# Side-chain changes in a minibinder for a DUF6968 protein

The target is a DUF6968 domain-containing protein from Sorangium cellulosum.

Target sequence: MDMHMSPRVLIRTLQMALGGSDVVCDIVVRIALPERDPVTGGDFRVLVEIGGFDEPYSRHVHGVDELQAFLAGCWLVPQILNALAPPGARLTWLGEDDLGFGASPAAAIPA

Starting binder: NLDYVTLKRVEHKGKTYYVVFIFTPKGIAYIYIYDSNGEFIEELSFSFEDEDKAYEEAEEKVEEYLDQ

Predicted starting complex, target first:
Amino acid sequence: MDMHMSPRVLIRTLQMALGGSDVVCDIVVRIALPERDPVTGGDFRVLVEIGGFDEPYSRHVHGVDELQAFLAGCWLVPQILNALAPPGARLTWLGEDDLGFGASPAAAIPA
Amino acid sequence: NLDYVTLKRVEHKGKTYYVVFIFTPKGIAYIYIYDSNGEFIEELSFSFEDEDKAYEEAEEKVEEYLDQ
Repeated sequence: MDMHMSPRVLIRTLQMALGGSDVVCDIVVRIALPERDPVTGGDFRVLVEIGGFDEPYSRHVHGVDELQAFLAGCWLVPQILNALAPPGARLTWLGEDDLGFGASPAAAIPA
Repeated sequence: NLDYVTLKRVEHKGKTYYVVFIFTPKGIAYIYIYDSNGEFIEELSFSFEDEDKAYEEAEEKVEEYLDQ
């Protein structure tokens, strides 16, 4: 039905191991396509959703244009994960501690 | 309002900082402070009950830290 105009969401699944436990849980990061902020009409935003913790996280990240909002969303994910993860948790992607979200704060910084 | 200010540029005593505010559903606020080159300086945290007031408290904590 919306096959040509369907919203796109970029998804990365991470693994979380709690300290001292053999249990591994999936943490799913979803970053939506940028949109003009419908409330202000002035800047752009991306919805960042993170699932797999006790409560879901869902917040918009803003930028002066579509690309800046998207890059800021990507850059902020590790900081958000650090705030959400329980003490002693270890997050990995493809078995590595580098979660692959990029590290260019210059591109993420609002004007 | 809190969605809008997840990442903010802060001017303090002629220096520029970049500050990330994360307000978790469990009622803990995290503040991450970066210098003008984007290099990490410090993490602060506090408990909150009211998200609207928590943002004001977070800004005050940044000012207090930068005044040290």

Every structure here, and every gain or loss in binding, is a computed prediction that no measurement has confirmed.

1. We begin with two changes to the binder, D3→T in the opening loop and F23→Y in strand 2. The variant is inferior to the starting design by the score. Neither binder settles into a reliable position on the target, so we have no contacts to explain the difference.

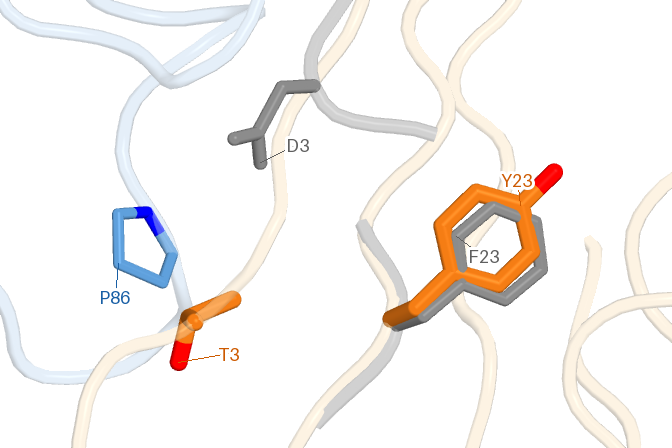
D3→T and F23→Y near target P86, with the old binder laid onto the new pose, old side chains in gray, new ones in orange and target residues in blue. Throughout, dashed lines are the polar contacts of just the one model drawn; a bond that most other predictions lack is treated as absent in the text.

2. Again from the starting design, E43→K reverses a charge on strand 4. The calculation disfavors it. The placement is still uncertain, so we learn little about what this side chain faces.

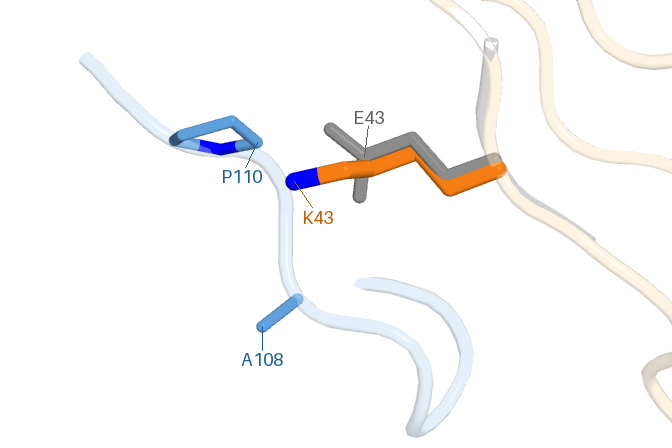
E43→K near target A108 and P110, with the old binder laid onto the new pose.

3. Now take V5→A in the opening loop with V20→A in strand 2. This pair is favored by the calculation and becomes the best design so far. For the first time we can read an interface: A5 forms a backbone-to-backbone hydrogen bond with H60 on a target strand, and A20 rests against W75 on a target helix. Smaller side chains may let the two proteins approach more closely, though we cannot divide the credit between them.

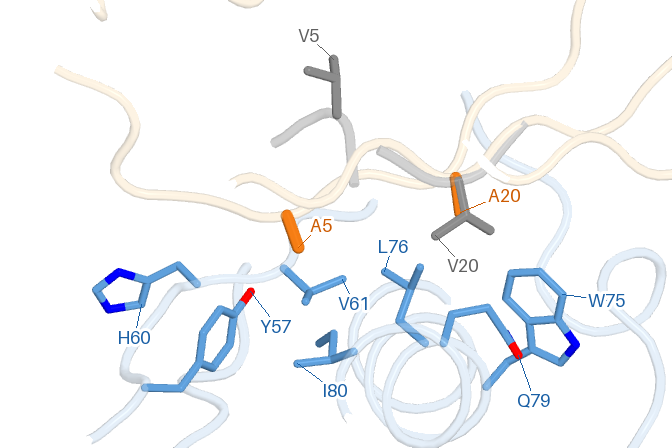
V5→A and V20→A with target H60, V61, W75 and Q79, the old binder laid onto the new pose.

4. Building on that, L2→V shortens a side chain near the binder's N-terminus. The variant is superior by the score, and we carry it forward. Valine keeps leucine's backbone hydrogen bond to target R59. Binder K26 gains contact with target E55, while D3 loses its hydrogen bonds to target H60 and T24 leaves target A83. These mixed shifts do not clearly explain the gain.

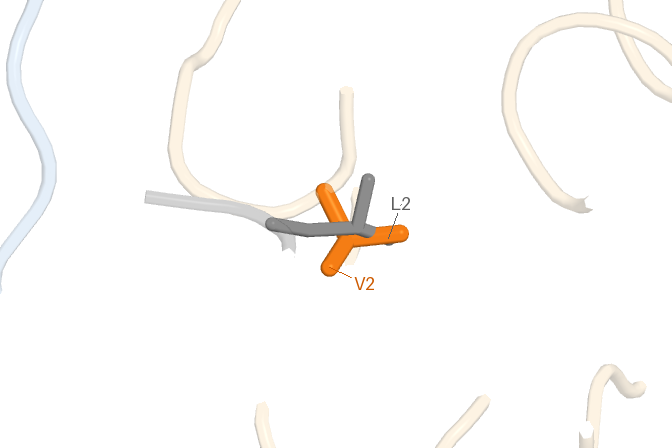
L2→V, with no target residue close enough to be drawn.

5. Next come D3→I in the loop and Y34→F in strand 3. The calculation strongly disfavors them, and the binder can no longer be placed reliably. D3 only grazes target R59 and H60, whereas Y34 lies against target W75 and Q79 and hydrogen-bonds to Q79. Phenylalanine lacks the hydroxyl for that bond, a plausible cost, but the isoleucine may also contribute.

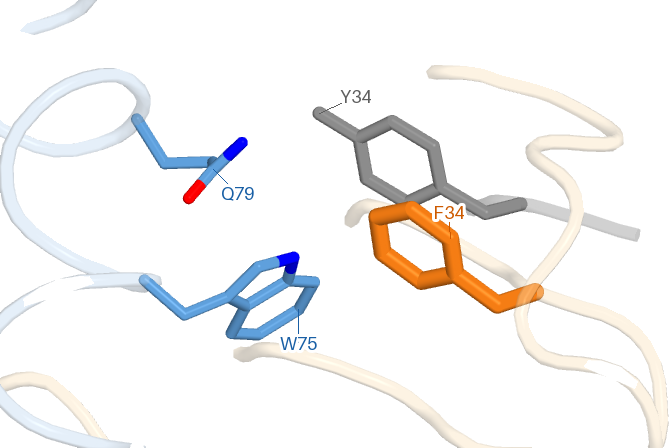
Y34→F beside target W75 and Q79.

6. We combine T6→L in strand 1 with T24→D in strand 2. By the score, the result is far inferior to the best design so far. Position 6 trades a faint contact with target L76 for packing against H62. Position 24 gives up its packing against target L84 and merely brushes R59. A charged aspartate probably suits a leucine neighbor poorly, although this variant does not test it alone.

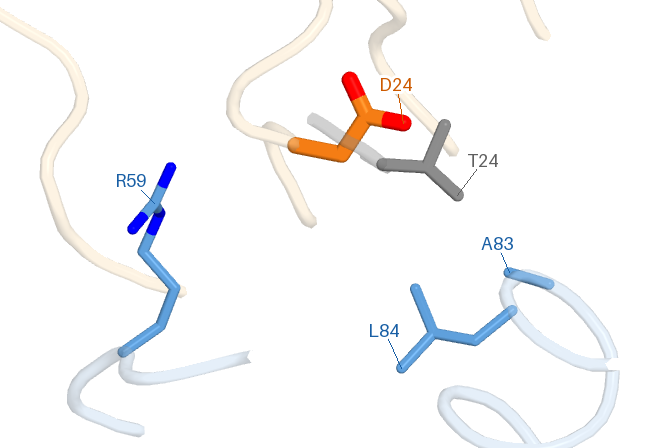
T24→D with target R59, A83 and L84.

7. P25→Q puts a flexible, polar residue into a binder loop. It is strongly disfavored by the calculation. Proline sits lightly against target E55, P56, Y57, R59 and L84, and glutamine keeps only the first two and R59. Further away, V2 loses its bond to R59 and A20 shifts from target Q79 to W75. Proline's rigidity may matter more than its own contacts.

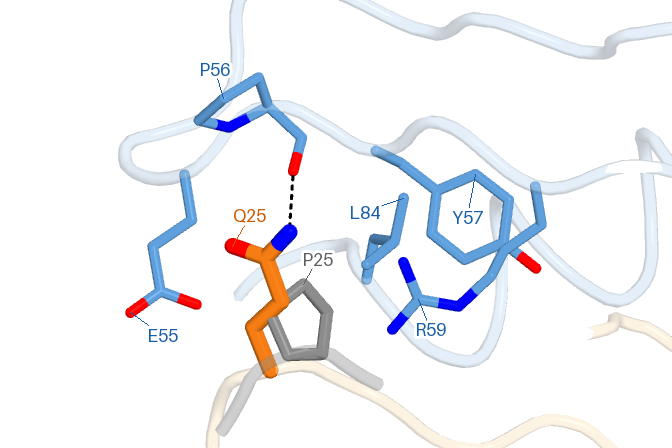
P25→Q among target E55, P56, Y57, R59 and L84.

8. With A5→L, we enlarge the side chain at position 5. The score rates this variant as far inferior. Leucine packs against target H62 and G63, but the backbone bond to H60 disappears, as does the one from V2 to R59. Binder T6 and L7 also rearrange their contacts. The extra bulk seems to displace this segment along the target strand, and the new packing does not compensate.

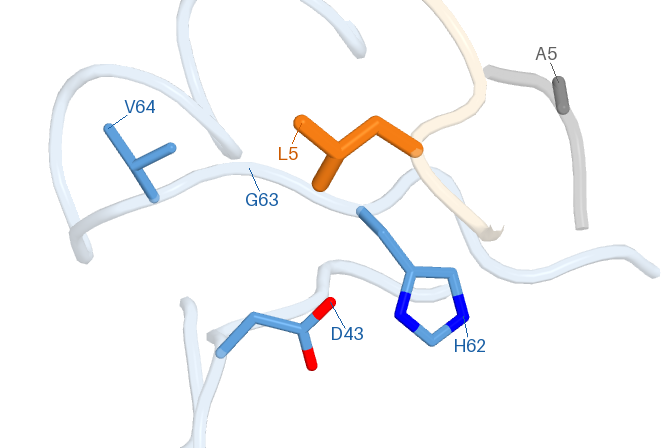
A5→L near target H62, G63 and V64, with the old binder laid onto the new pose.

9. Here F23→Y returns, this time alone. The calculation disfavors it. Either ring makes only glancing contact with target Y57 and R59. Two salt bridges appear, binder K26 to target D54 and binder E51 to target R59, while the backbone bonds at V2 and A5 both vanish. I read this as a hint that those backbone bonds are worth more than the added charge pairs.

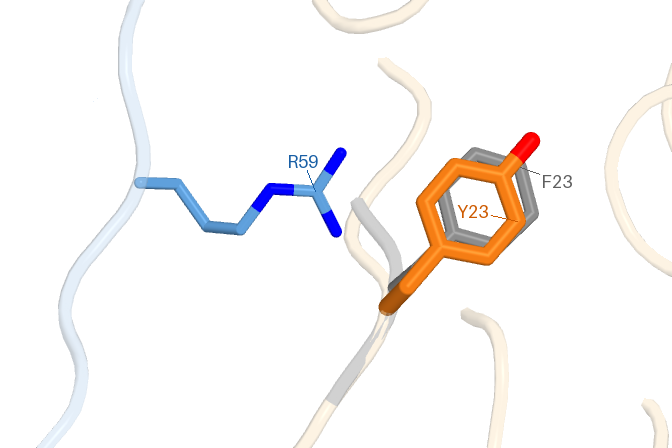
F23→Y beside target R59.

10. Now T6→L is paired with P25→V. The combination is inferior by the score. Leucine, like threonine, scarcely reaches target L76. Valine packs against target E55 and makes a backbone hydrogen bond to it, but binder Y4 loses target H62 and T24 loses L84. The local gain may be outweighed by those losses, and either change could be responsible.

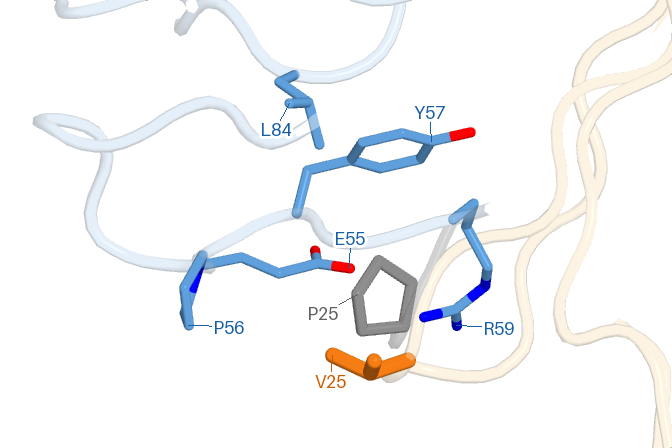
P25→V with target E55, P56, Y57, R59 and L84.

11. We make two polar changes in the opening loop, V2→N and A5→K. They are heavily disfavored by the calculation. Both original residues bond to the target strand through their backbones, and the variant has no dependable placement. A long lysine may crowd position 5, as leucine seems to, but we cannot separate its effect from the asparagine's.

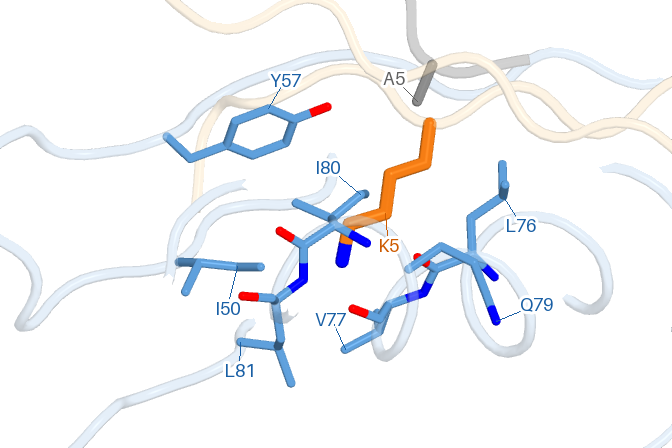
A5→K near target Y57, L76, Q79 and I80, with the variant laid onto the earlier design's pose.

12. Consider two conservative changes, A5→S and, in strand 2, I22→L. This variant is far inferior by the score, and its position on the target becomes uncertain. A5 supplies the bond to target H60, while I22 nestles against target Q79, I80 and A83. Serine adds polarity and leucine moves a branch point, so either might upset a close fit.

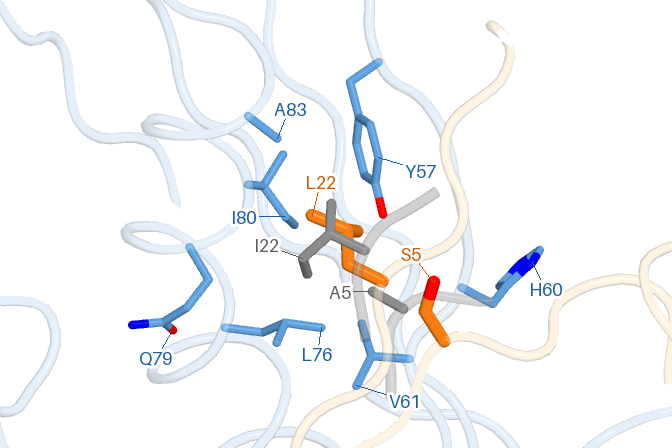
A5→S and I22→L with target H60, V61, Q79, I80 and A83.

13. T24→Y introduces an aromatic ring on strand 2. The calculation disfavors it by a wide margin. Threonine rests against target L84, whereas with tyrosine no reliable arrangement emerges. Together with the aspartate variant, this suggests a site suited to a compact, uncharged residue.

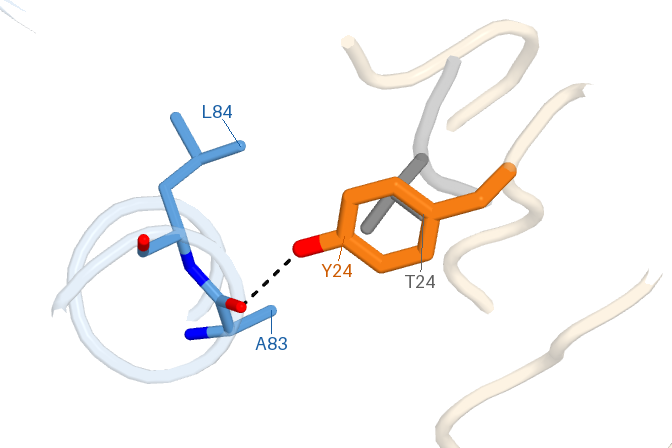
T24→Y beside target A83 and L84.

14. Next we try V2→Q with Y34→M. By the score, this pair is greatly inferior. Glutamine holds no steady contact, so the bond to target R59 is gone. Methionine still reaches target W75 but loses both the packing and the hydrogen bond with Q79. A5 also loses its bond to target H60, and A20 moves from Q79 to W75. Both the strand and helix contacts suffer, so we cannot blame one change.

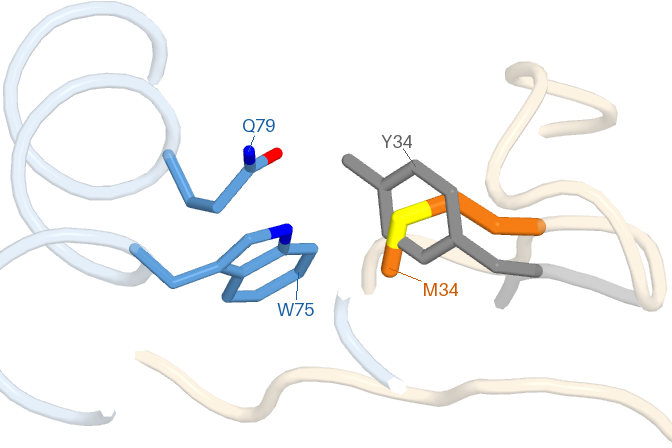
Y34→M with target W75 and Q79.

15. P25→M places a long, nonpolar side chain in the loop. The variant is disfavored by the calculation. Methionine packs more fully than proline against target E55 and R59, yet neighboring T24 loses target L84, as in the valine variant. Again, proline may be holding the loop in a useful shape.

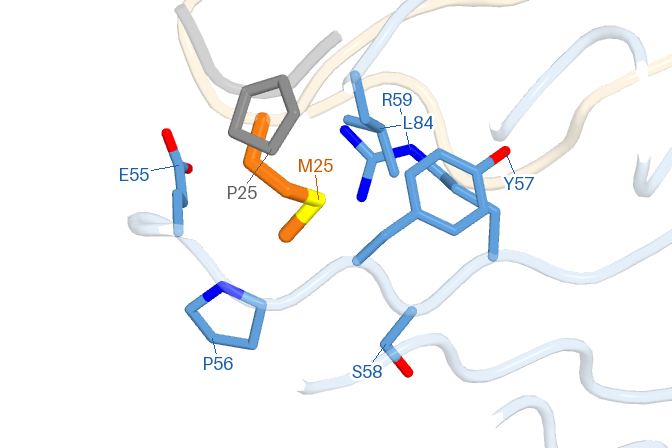
P25→M among target E55, P56, Y57, R59 and L84.

16. V2→P stiffens the start of the chain. It proves inferior by the score. The backbone bond to target R59 is lost, perhaps because proline restricts the backbone and has no amide hydrogen. Contacts shift elsewhere too: binder L7 gains target A72 but loses P105, and A20 leaves target Q79.

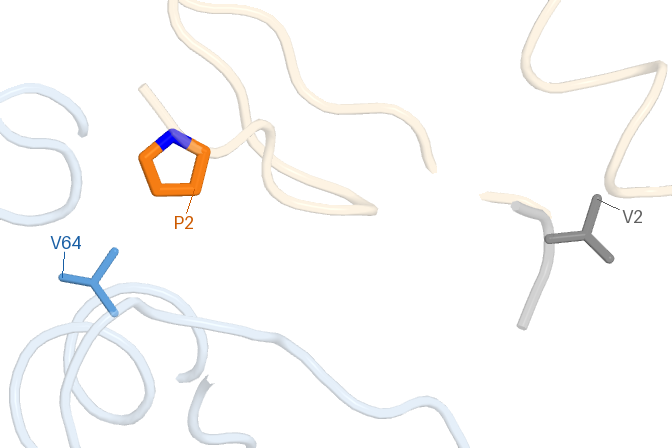
V2→P near target V64, with the old binder laid onto the new pose.

17. We revisit E43→K, now on the best design so far. The calculation strongly favors it, and we keep it. Glutamate only skims target N82, while the longer lysine hydrogen-bonds to it. Binder Y32 gains a bond to the backbone of target Q79, and A20 adds contact with W75, although T24 leaves L84. The same change is disfavored in the starting design, which suggests that lysine helps only once the binder is seated with N82 in reach.

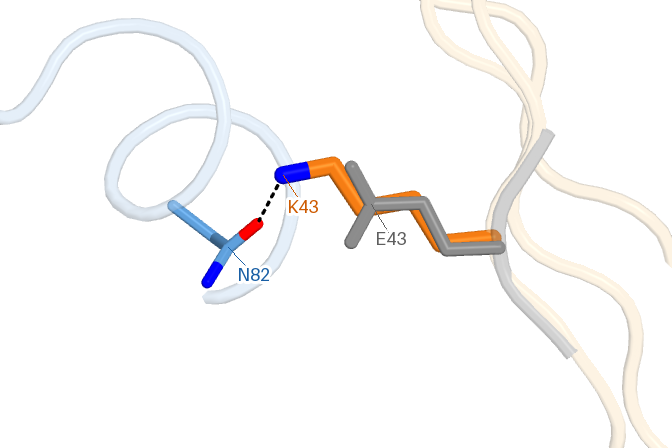
E43→K beside target N82.

The best design overall carries L2→V, V5→A, V20→A and E43→K. It is far superior to the start by the score, and its interface is predicted with confidence.

Final binder: NVDYATLKRVEHKGKTYYVAFIFTPKGIAYIYIYDSNGEFIEKLSFSFEDEDKAYEEAEEKVEEYLDQ

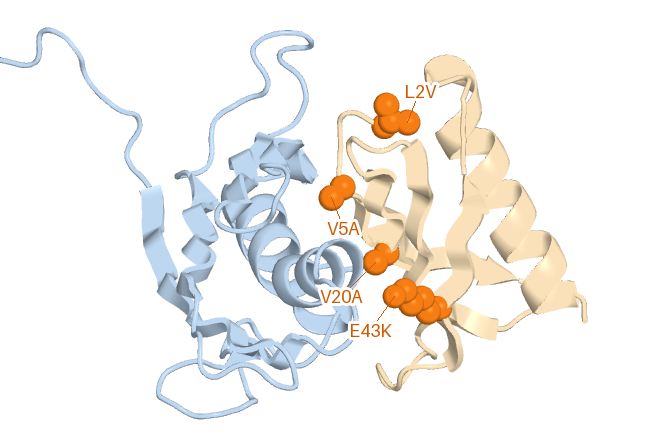
The final complex, with the target in pale blue, the binder in pale orange and the side chains that differ from the start as orange spheres.

So what does this target want? Along its strand, the predictions favor backbone hydrogen bonds from binder V2 to R59 and from A5 to H60, with Y4 lying against H60 and H62. Valine is the preferred residue among those tried at position 2, and alanine at position 5.

On the target helix, the favored design sets a small A20 against W75 and Q79, a branched I22 against Q79 and I80, and Y30 against A83. Polar groups complete that face: binder Y34 bonds to Q79, Y32 to N82 and the backbone of Q79 and A83, and K43 to N82. Binder L7, R9 and Y18 cover the target's C-terminal stretch around I109, though none of them is varied here.

The predictions argue against bulk at binder position 5, tyrosine at 23 or 24, and replacing P25. With less certainty, since these changes come in pairs, they also discourage aspartate at 24, leucine at 6 and replacing I22 or Y34. Above all, they tend to disfavor new contacts that come at the cost of the backbone bonds to the target strand.